# Single replacements in a minibinder against a glyoxalase-family protein

The target was a glyoxalase/fosfomycin resistance/dioxygenase domain-containing protein from Pseudomonadota.

Target sequence: MTFGRGPRVVPALLARDLSETAAFYGRLGFSIEWPDGDRRPAHRLRVERDGIALFFFDEPIGTATDPALSGTIYAFPESVDALAEEWRDKVAFLWGPELMPYGLYEFGIADPNGYCLAFAERRSSL

Starting binder: MLTLAELYERAFDRAKEISREAKEKGYKFRSLFFVERDDDLYLFLAFEDGDGEKIEVERLFPRN

A model of the two together, with the target as the first chain:
């Protein structure tokens, strides 16, 4: 099996509660993979949808003990409107969908850890 | 051939080892991420030493 067309960056992010995180992304249609298999307690979680993949872990690395990311994780689905319609009753949007000054039509959400995800498409036909 | 789960398990265990060693040297953690490419998994770590200089570590975990 290949990882698809070209390399895929997979952010590795601290999660406060892996079961809660898995439930959130699962409800949004992400596939859920547990690198620990059937072993418990599980400490690693990978989620994937539409070419975006994220890796979560609950064992601290470095000095940080709480989730933190100053930036936004961007994904580019086939249709922002279709995805927004699918998710409208499942998660609150932080913004959008709307056309941004920088040419992306996008909306944003927060996950249970406070990570911000944007789902965007390019409006470059102009 | 390893499964994707086995690759991530090995890669994250190695990341914990490297991070522990960096902490013993007084380095500060900066970042962790993976790259999936051509059925292989790459681990990327970055730290900051006592002078504020970036230390980058890359490890390959081949599927085959």
């Amino acid at each position: 099996m290949t990882f698809g067309r070209g390399p895929r960056v997979v952010p590795a992010l601290l999660a406060r509660d892996l079961s809660e995180t898995a439930a959130f992304y699962g409800r949004l249609g992400f596939s859920i993979e547990w690198p620990d298999g059937d072993r418990r307690p599980a400490h690693r979680l990978r989620v994937e949808r539409d070419g975006i993949a994220l890796f979560f872990f609950d064992e601290p690395i470095g000095t940080a003990t709480d989730p933190a990311l100053s930036g936004t994780i961007y994904a580019f689905p086939e249709s922002v409107d279709a995805l927004a319609e699918e998710w409208r009753d499942k998660v609150a949007f932080l913004w959008g969908p709307e056309l941004m000054p920088y040419g992306l039509y996008e909306f944003g959400i927060a996950d249970p850890n406070g990570y911000c995800l944007a789902f965007a498409e390019r409006r470059s036909s102009l | 051939m390893l499964t994707l789960a086995e690759l991530y398990e090995r890669a994250f265990d190695r990341a914990k080892e490297i991070s522990r060693e960096a902490k013993e040297k007084g380095y500060k953690f900066r970042s962790l991420f993976f790259v999936e490419r051509d059925d292989d998994l790459y681990l990327f770590l970055a730290f900051e030493d006592g002078d504020g200089e970036k230390i980058e570590v890359e490890r390959l975990f081949p599927r085959n």

All structures and changes in binding described here were computed, not measured.

## p.Lys28Pro

With p.Lys28Pro, predicted binding deteriorated relative to the template, the best design so far and here the starting binder. Neither side chain at this strand position touched the target steadily. Proline lacks an amide hydrogen and may have distorted the strand; binder Leu32 lost its packing on target Phe57, although it gained backbone hydrogen bonding with target Ala12. Lys28 stayed.

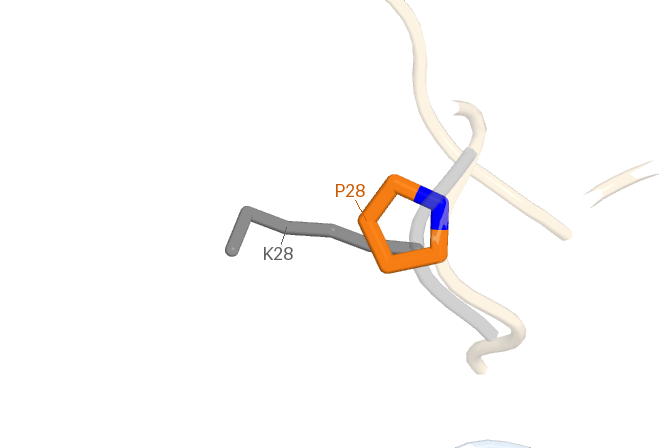
Close-up of p.Lys28Pro, with the old side chain gray and the new one orange; target residues, blue in these views, are too distant to appear here. Only one of the repeated predictions is pictured each time, with dashes for its possible hydrogen bonds; the discussion ignores those that don't recur across predictions.

## p.Val35Tyr

The computed outcome for p.Val35Tyr was a loss against the template. In the binder's strand, valine packed on target Pro7 and Val9. Tyrosine kept these contacts and reached target Arg8, while binder Lys16 lost touch with target Ile61. Valine, a small β-branched residue well suited to strands, perhaps fitted better, and it was retained.

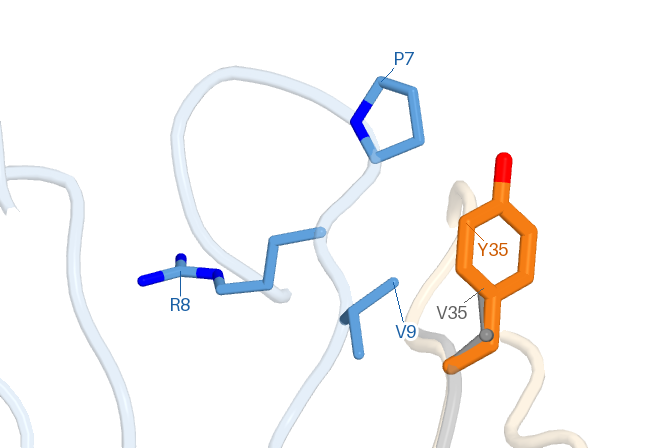
p.Val35Tyr with target Pro7, Arg8 and Val9.

## p.Ala5Ser

The p.Ala5Ser variant was predicted to bind about as well as the template. The helical alanine only grazed target Trp34 and Pro35, whereas serine packed on Pro35 and hydrogen-bonded to target Glu33. The new bond may merely have repaid the cost of taking a hydroxyl out of water. The template kept Ala5.

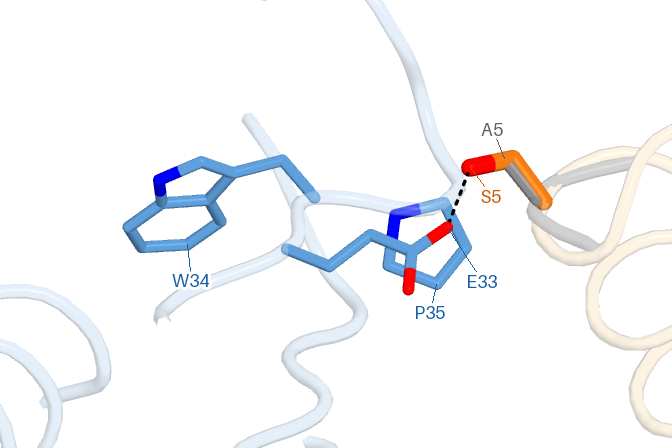
p.Ala5Ser with target Glu33, Trp34 and Pro35.

## p.Glu36Asp

p.Glu36Asp gave a worse binder in the prediction. From the binder's strand, glutamate formed salt bridges with target Arg8 and Arg46, paired its backbone with Arg8, and packed on target Phe3 and Val10. Aspartate preserved the polar interactions but packed on Arg8 in place of Phe3 and Val10. Other contacts shifted too, including a new hydrogen bond from binder Tyr8 to Arg46. Charge alone seemed insufficient without glutamate's reach, and Glu36 stayed.

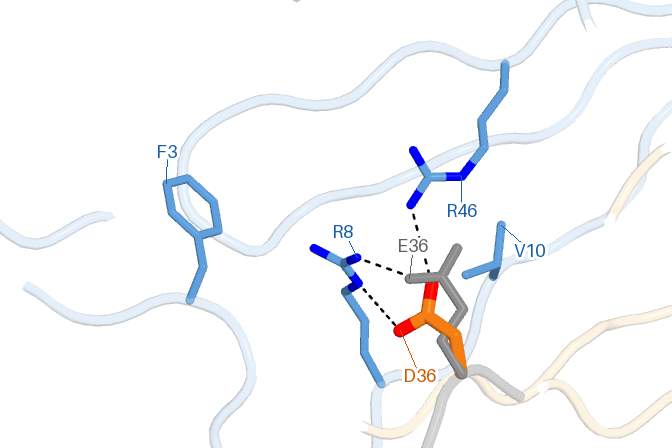
p.Glu36Asp with target Phe3, Arg8, Val10 and Arg46.

## p.Tyr8Trp

For p.Tyr8Trp, the prediction was much weaker binding than the template's. The binder's helical tyrosine packed against target Pro35, Arg46 and Phe55. With tryptophan, the binder could not be placed reliably on the target. The indole differs in both shape and hydrogen bonding, and either might have mattered. It was discarded.

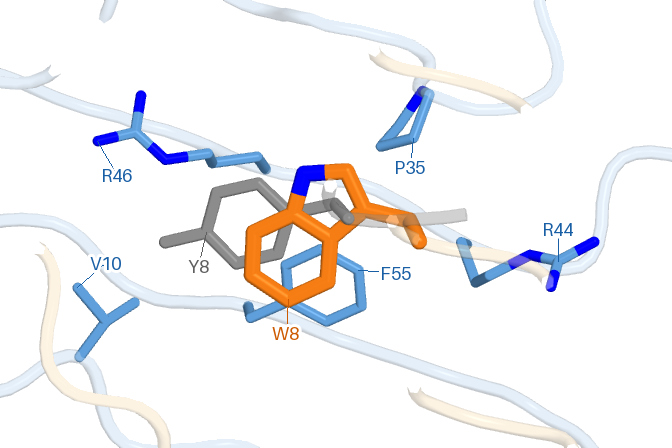
p.Tyr8Trp with target Val10, Pro35, Arg44, Arg46 and Phe55.

## p.Leu32Ala

Under p.Leu32Ala, modelled binding declined from the template. Leucine projected from the binder's strand onto target Ala12 and Phe57. Alanine showed backbone hydrogen bonding with Ala12 but none of that packing, so a methyl group probably left this hydrophobic patch underfilled. Leu32 was kept.

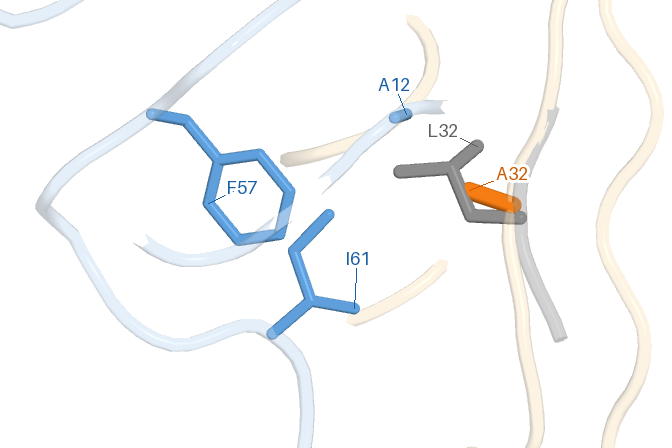
p.Leu32Ala with target Ala12, Phe57 and Ile61.

## p.Leu4Val

Against the template, the predicted outcome for p.Leu4Val was a wash. Near the start of the binder's helix, leucine rested on target Phe3 and Arg46. Valine touched both, as well as target Glu33. Either aliphatic side chain apparently sufficed, and the template was left unchanged.

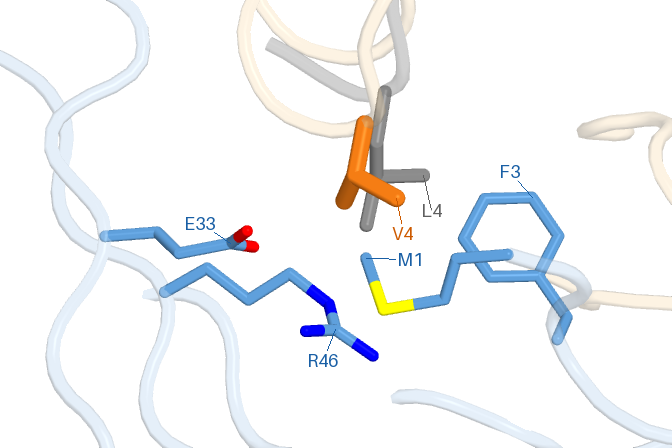
p.Leu4Val with target Met1, Phe3, Glu33 and Arg46.

## p.Glu36Leu

The p.Glu36Leu variant was expected to bind far worse than the template, and it yielded no trustworthy model of the complex. Leucine offered a nonpolar surface but could not replace glutamate's salt bridges to target Arg8 and Arg46. Leaving those arginines without a countercharge was the likely cost, and the replacement was dropped.

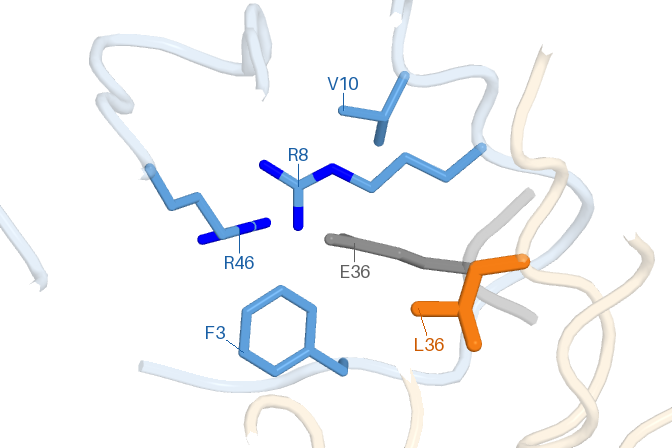
p.Glu36Leu with target Phe3, Arg8, Val10 and Arg46.

## p.Glu36Ile

p.Glu36Ile made a far poorer predicted binder, with no dependable placement on the target. Isoleucine generally favors strands, but like leucine it had no carboxylate for the target's arginines. Strand preference apparently could not compensate, so glutamate remained.

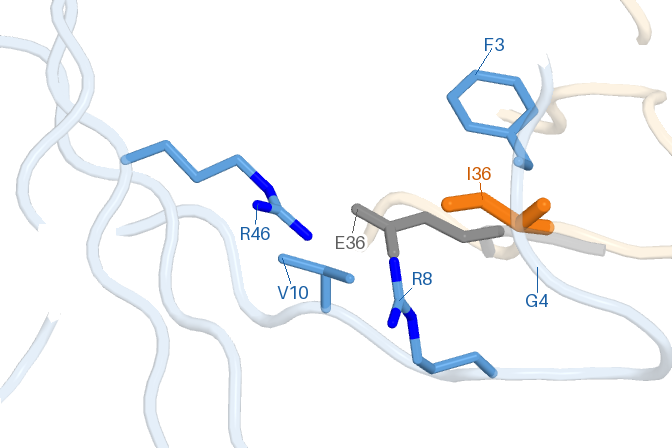
p.Glu36Ile with target Phe3, Gly4, Arg8, Val10 and Arg46.

## p.Tyr8Phe

The computed verdict on p.Tyr8Phe was a large weakening relative to the template, with the binder's position left uncertain. Only the hydroxyl had been removed. The template's tyrosine showed packing on target Pro35, Arg46 and Phe55 but no steady hydrogen bond, so its contacts did not explain so large an effect. Together with the tryptophan result, this suggested a need for the whole phenol group, and Tyr8 stayed.

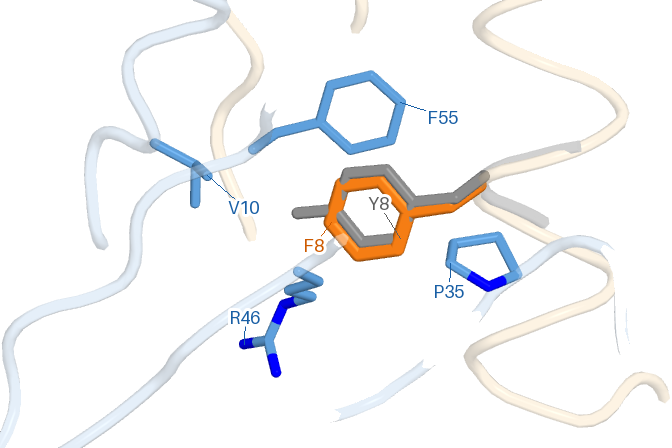
p.Tyr8Phe with target Val10, Pro35, Arg46 and Phe55.

## p.Glu36His

With p.Glu36His, predicted binding fell far below the template's, and no reliable arrangement of the complex emerged. Histidine is polar, but its usually neutral ring is a poor substitute for an anion beside target Arg8 and Arg46. The variants at this position together implied that charge mattered most and that length mattered too. Glu36 was retained.

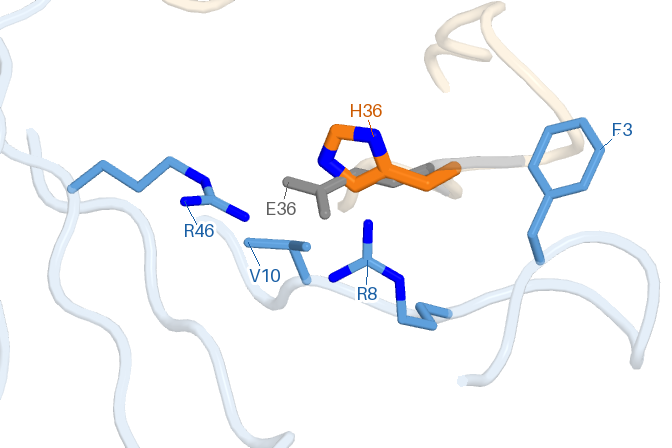
p.Glu36His with target Phe3, Arg8, Val10 and Arg46.

## p.Lys16Ile

The modelled outcome for p.Lys16Ile was a gain over the template. The helical lysine had formed a salt bridge with target Glu59 and packed on target Ile61. Isoleucine only brushed these residues and target Arg44, while binder Glu9 gained packing on target Asp36, and binder Phe12 on Glu59. Its own contacts did not explain the gain, though an exposed salt bridge is often worth little and the neighbors may have settled better. This variant became the template.

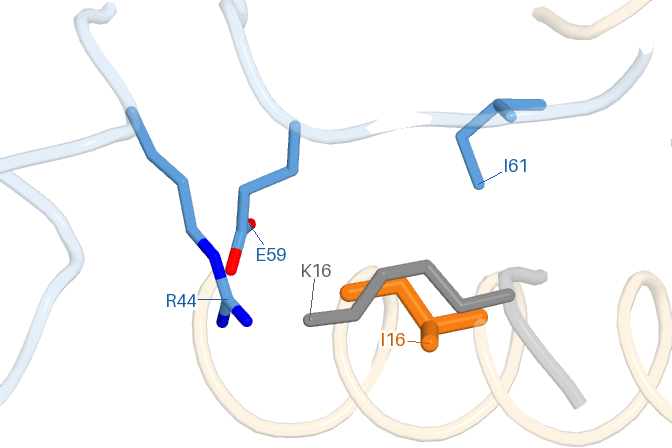
p.Lys16Ile with target Arg44, Glu59 and Ile61.

## p.Glu9Asn

The p.Glu9Asn variant was predicted to bind better than the template carrying Ile16. Glutamate, in the binder's helix, had a salt bridge to target Arg39, a backbone hydrogen bond with target Arg44, and packing on target Asp36. Asparagine gave up the salt bridge but kept the rest. It also hydrogen-bonded to Arg44 through its side chain, packed on target Pro35 and bonded to that proline's backbone. A short neutral amide, able to both donate and accept, probably suited this loop better than a negative charge beside Asp36. Asn9 was carried forward.

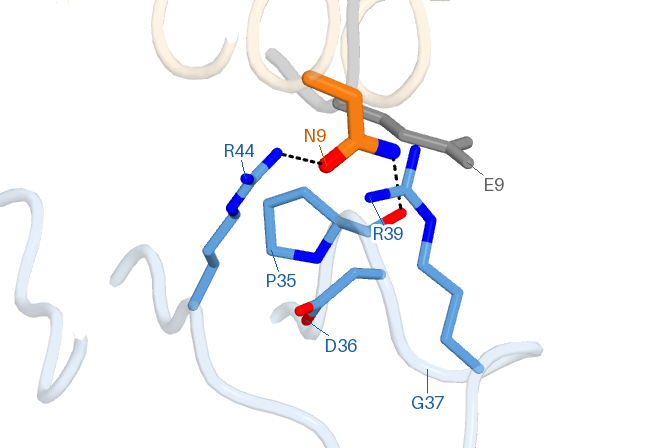
p.Glu9Asn with target Pro35, Asp36, Gly37, Arg39 and Arg44.

## p.Arg37Glu

p.Arg37Glu brought essentially no change in predicted binding from the template with Asn9 and Ile16. Both side chains packed on target Pro7 from the binder's strand, and neither formed a salt bridge with the target. The contact seemed indifferent to charge, and Arg37 stayed.

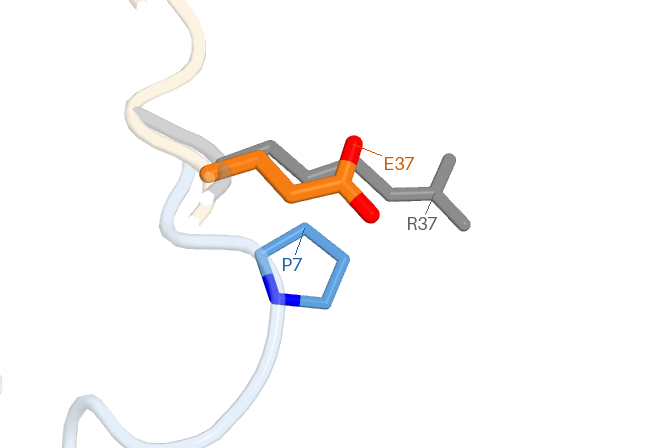
p.Arg37Glu with target Pro7.

## p.Phe12Met

For p.Phe12Met, the prediction was improved binding relative to the template. The helical phenylalanine had packed on target Arg44, Phe55, Phe57, Glu59 and Ile61. Methionine kept Arg44 and the phenylalanines but released Glu59 and Ile61. Further along the binder's helix, Ile16 now packed on Glu59, Ser19 hydrogen-bonded to the backbone of target Gly62, and Lys23 packed on that glycine. The slimmer, flexible side chain may have let the helix lie closer to this loop. Met12 joined the template.

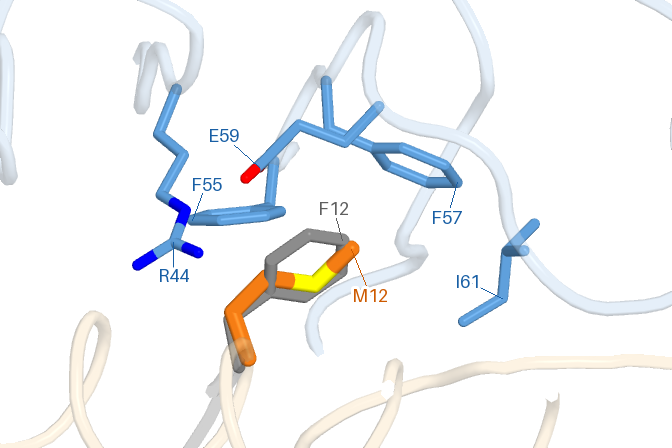
p.Phe12Met with target Arg44, Phe55, Phe57, Glu59 and Ile61.

## p.Phe29Leu

With p.Phe29Leu, computed binding remained about level with the template. From the binder's strand, phenylalanine packed on target Ile61 and Ala64 and had a backbone hydrogen bond with target Thr63. Leucine kept only the Ile61 contact and added target Gly62, which binder Lys23 no longer touched. The loop appeared to accept either hydrophobic residue, and Phe29 was kept.

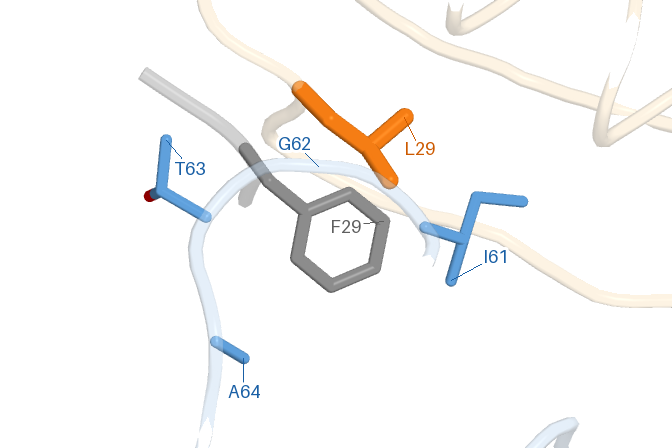
p.Phe29Leu with target Ile61, Gly62, Thr63 and Ala64.

## The final design and what the target favored

The best design combined p.Glu9Asn, p.Phe12Met and p.Lys16Ile, all in the helix. It was predicted to bind far better than the starting binder, with a confidently modelled interface.

Final binder: MLTLAELYNRAMDRAIEISREAKEKGYKFRSLFFVERDDDLYLFLAFEDGDGEKIEVERLFPRN

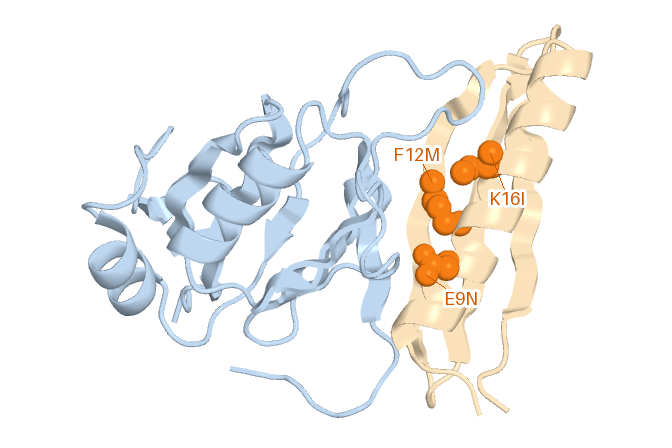
The whole final complex, with the target pale blue, the binder pale orange and the side chains that differ from the start as orange spheres.

The predictions favored a binder strand that paired with the target's backbone, Leu32 with Ala12, Phe34 with Val10 and Glu36 with Arg8. Along that strand they preferred glutamate at 36 for target Arg8 and Arg46, leucine at 32 over target Phe57, and a compact valine at 35 against target Val9.

On the binder's helix, they favored tyrosine at 8 against target Pro35, Arg46 and Phe55, a short amide at 9 for Pro35 and Arg44, flexible methionine at 12 on Phe55 and Phe57, and isoleucine over lysine at 16. Binder Asp13 formed a salt bridge with target Arg44, but like Phe34 it was never varied. Binder positions 4, 5, 29 and 37 tolerated the replacements tried.

Above all, the predictions argued against removing the charge at binder position 36 or swapping Tyr8 for another aromatic. They also disfavored shortening Glu36, trimming Leu32, placing tyrosine at 35 and putting proline in the strand at 28.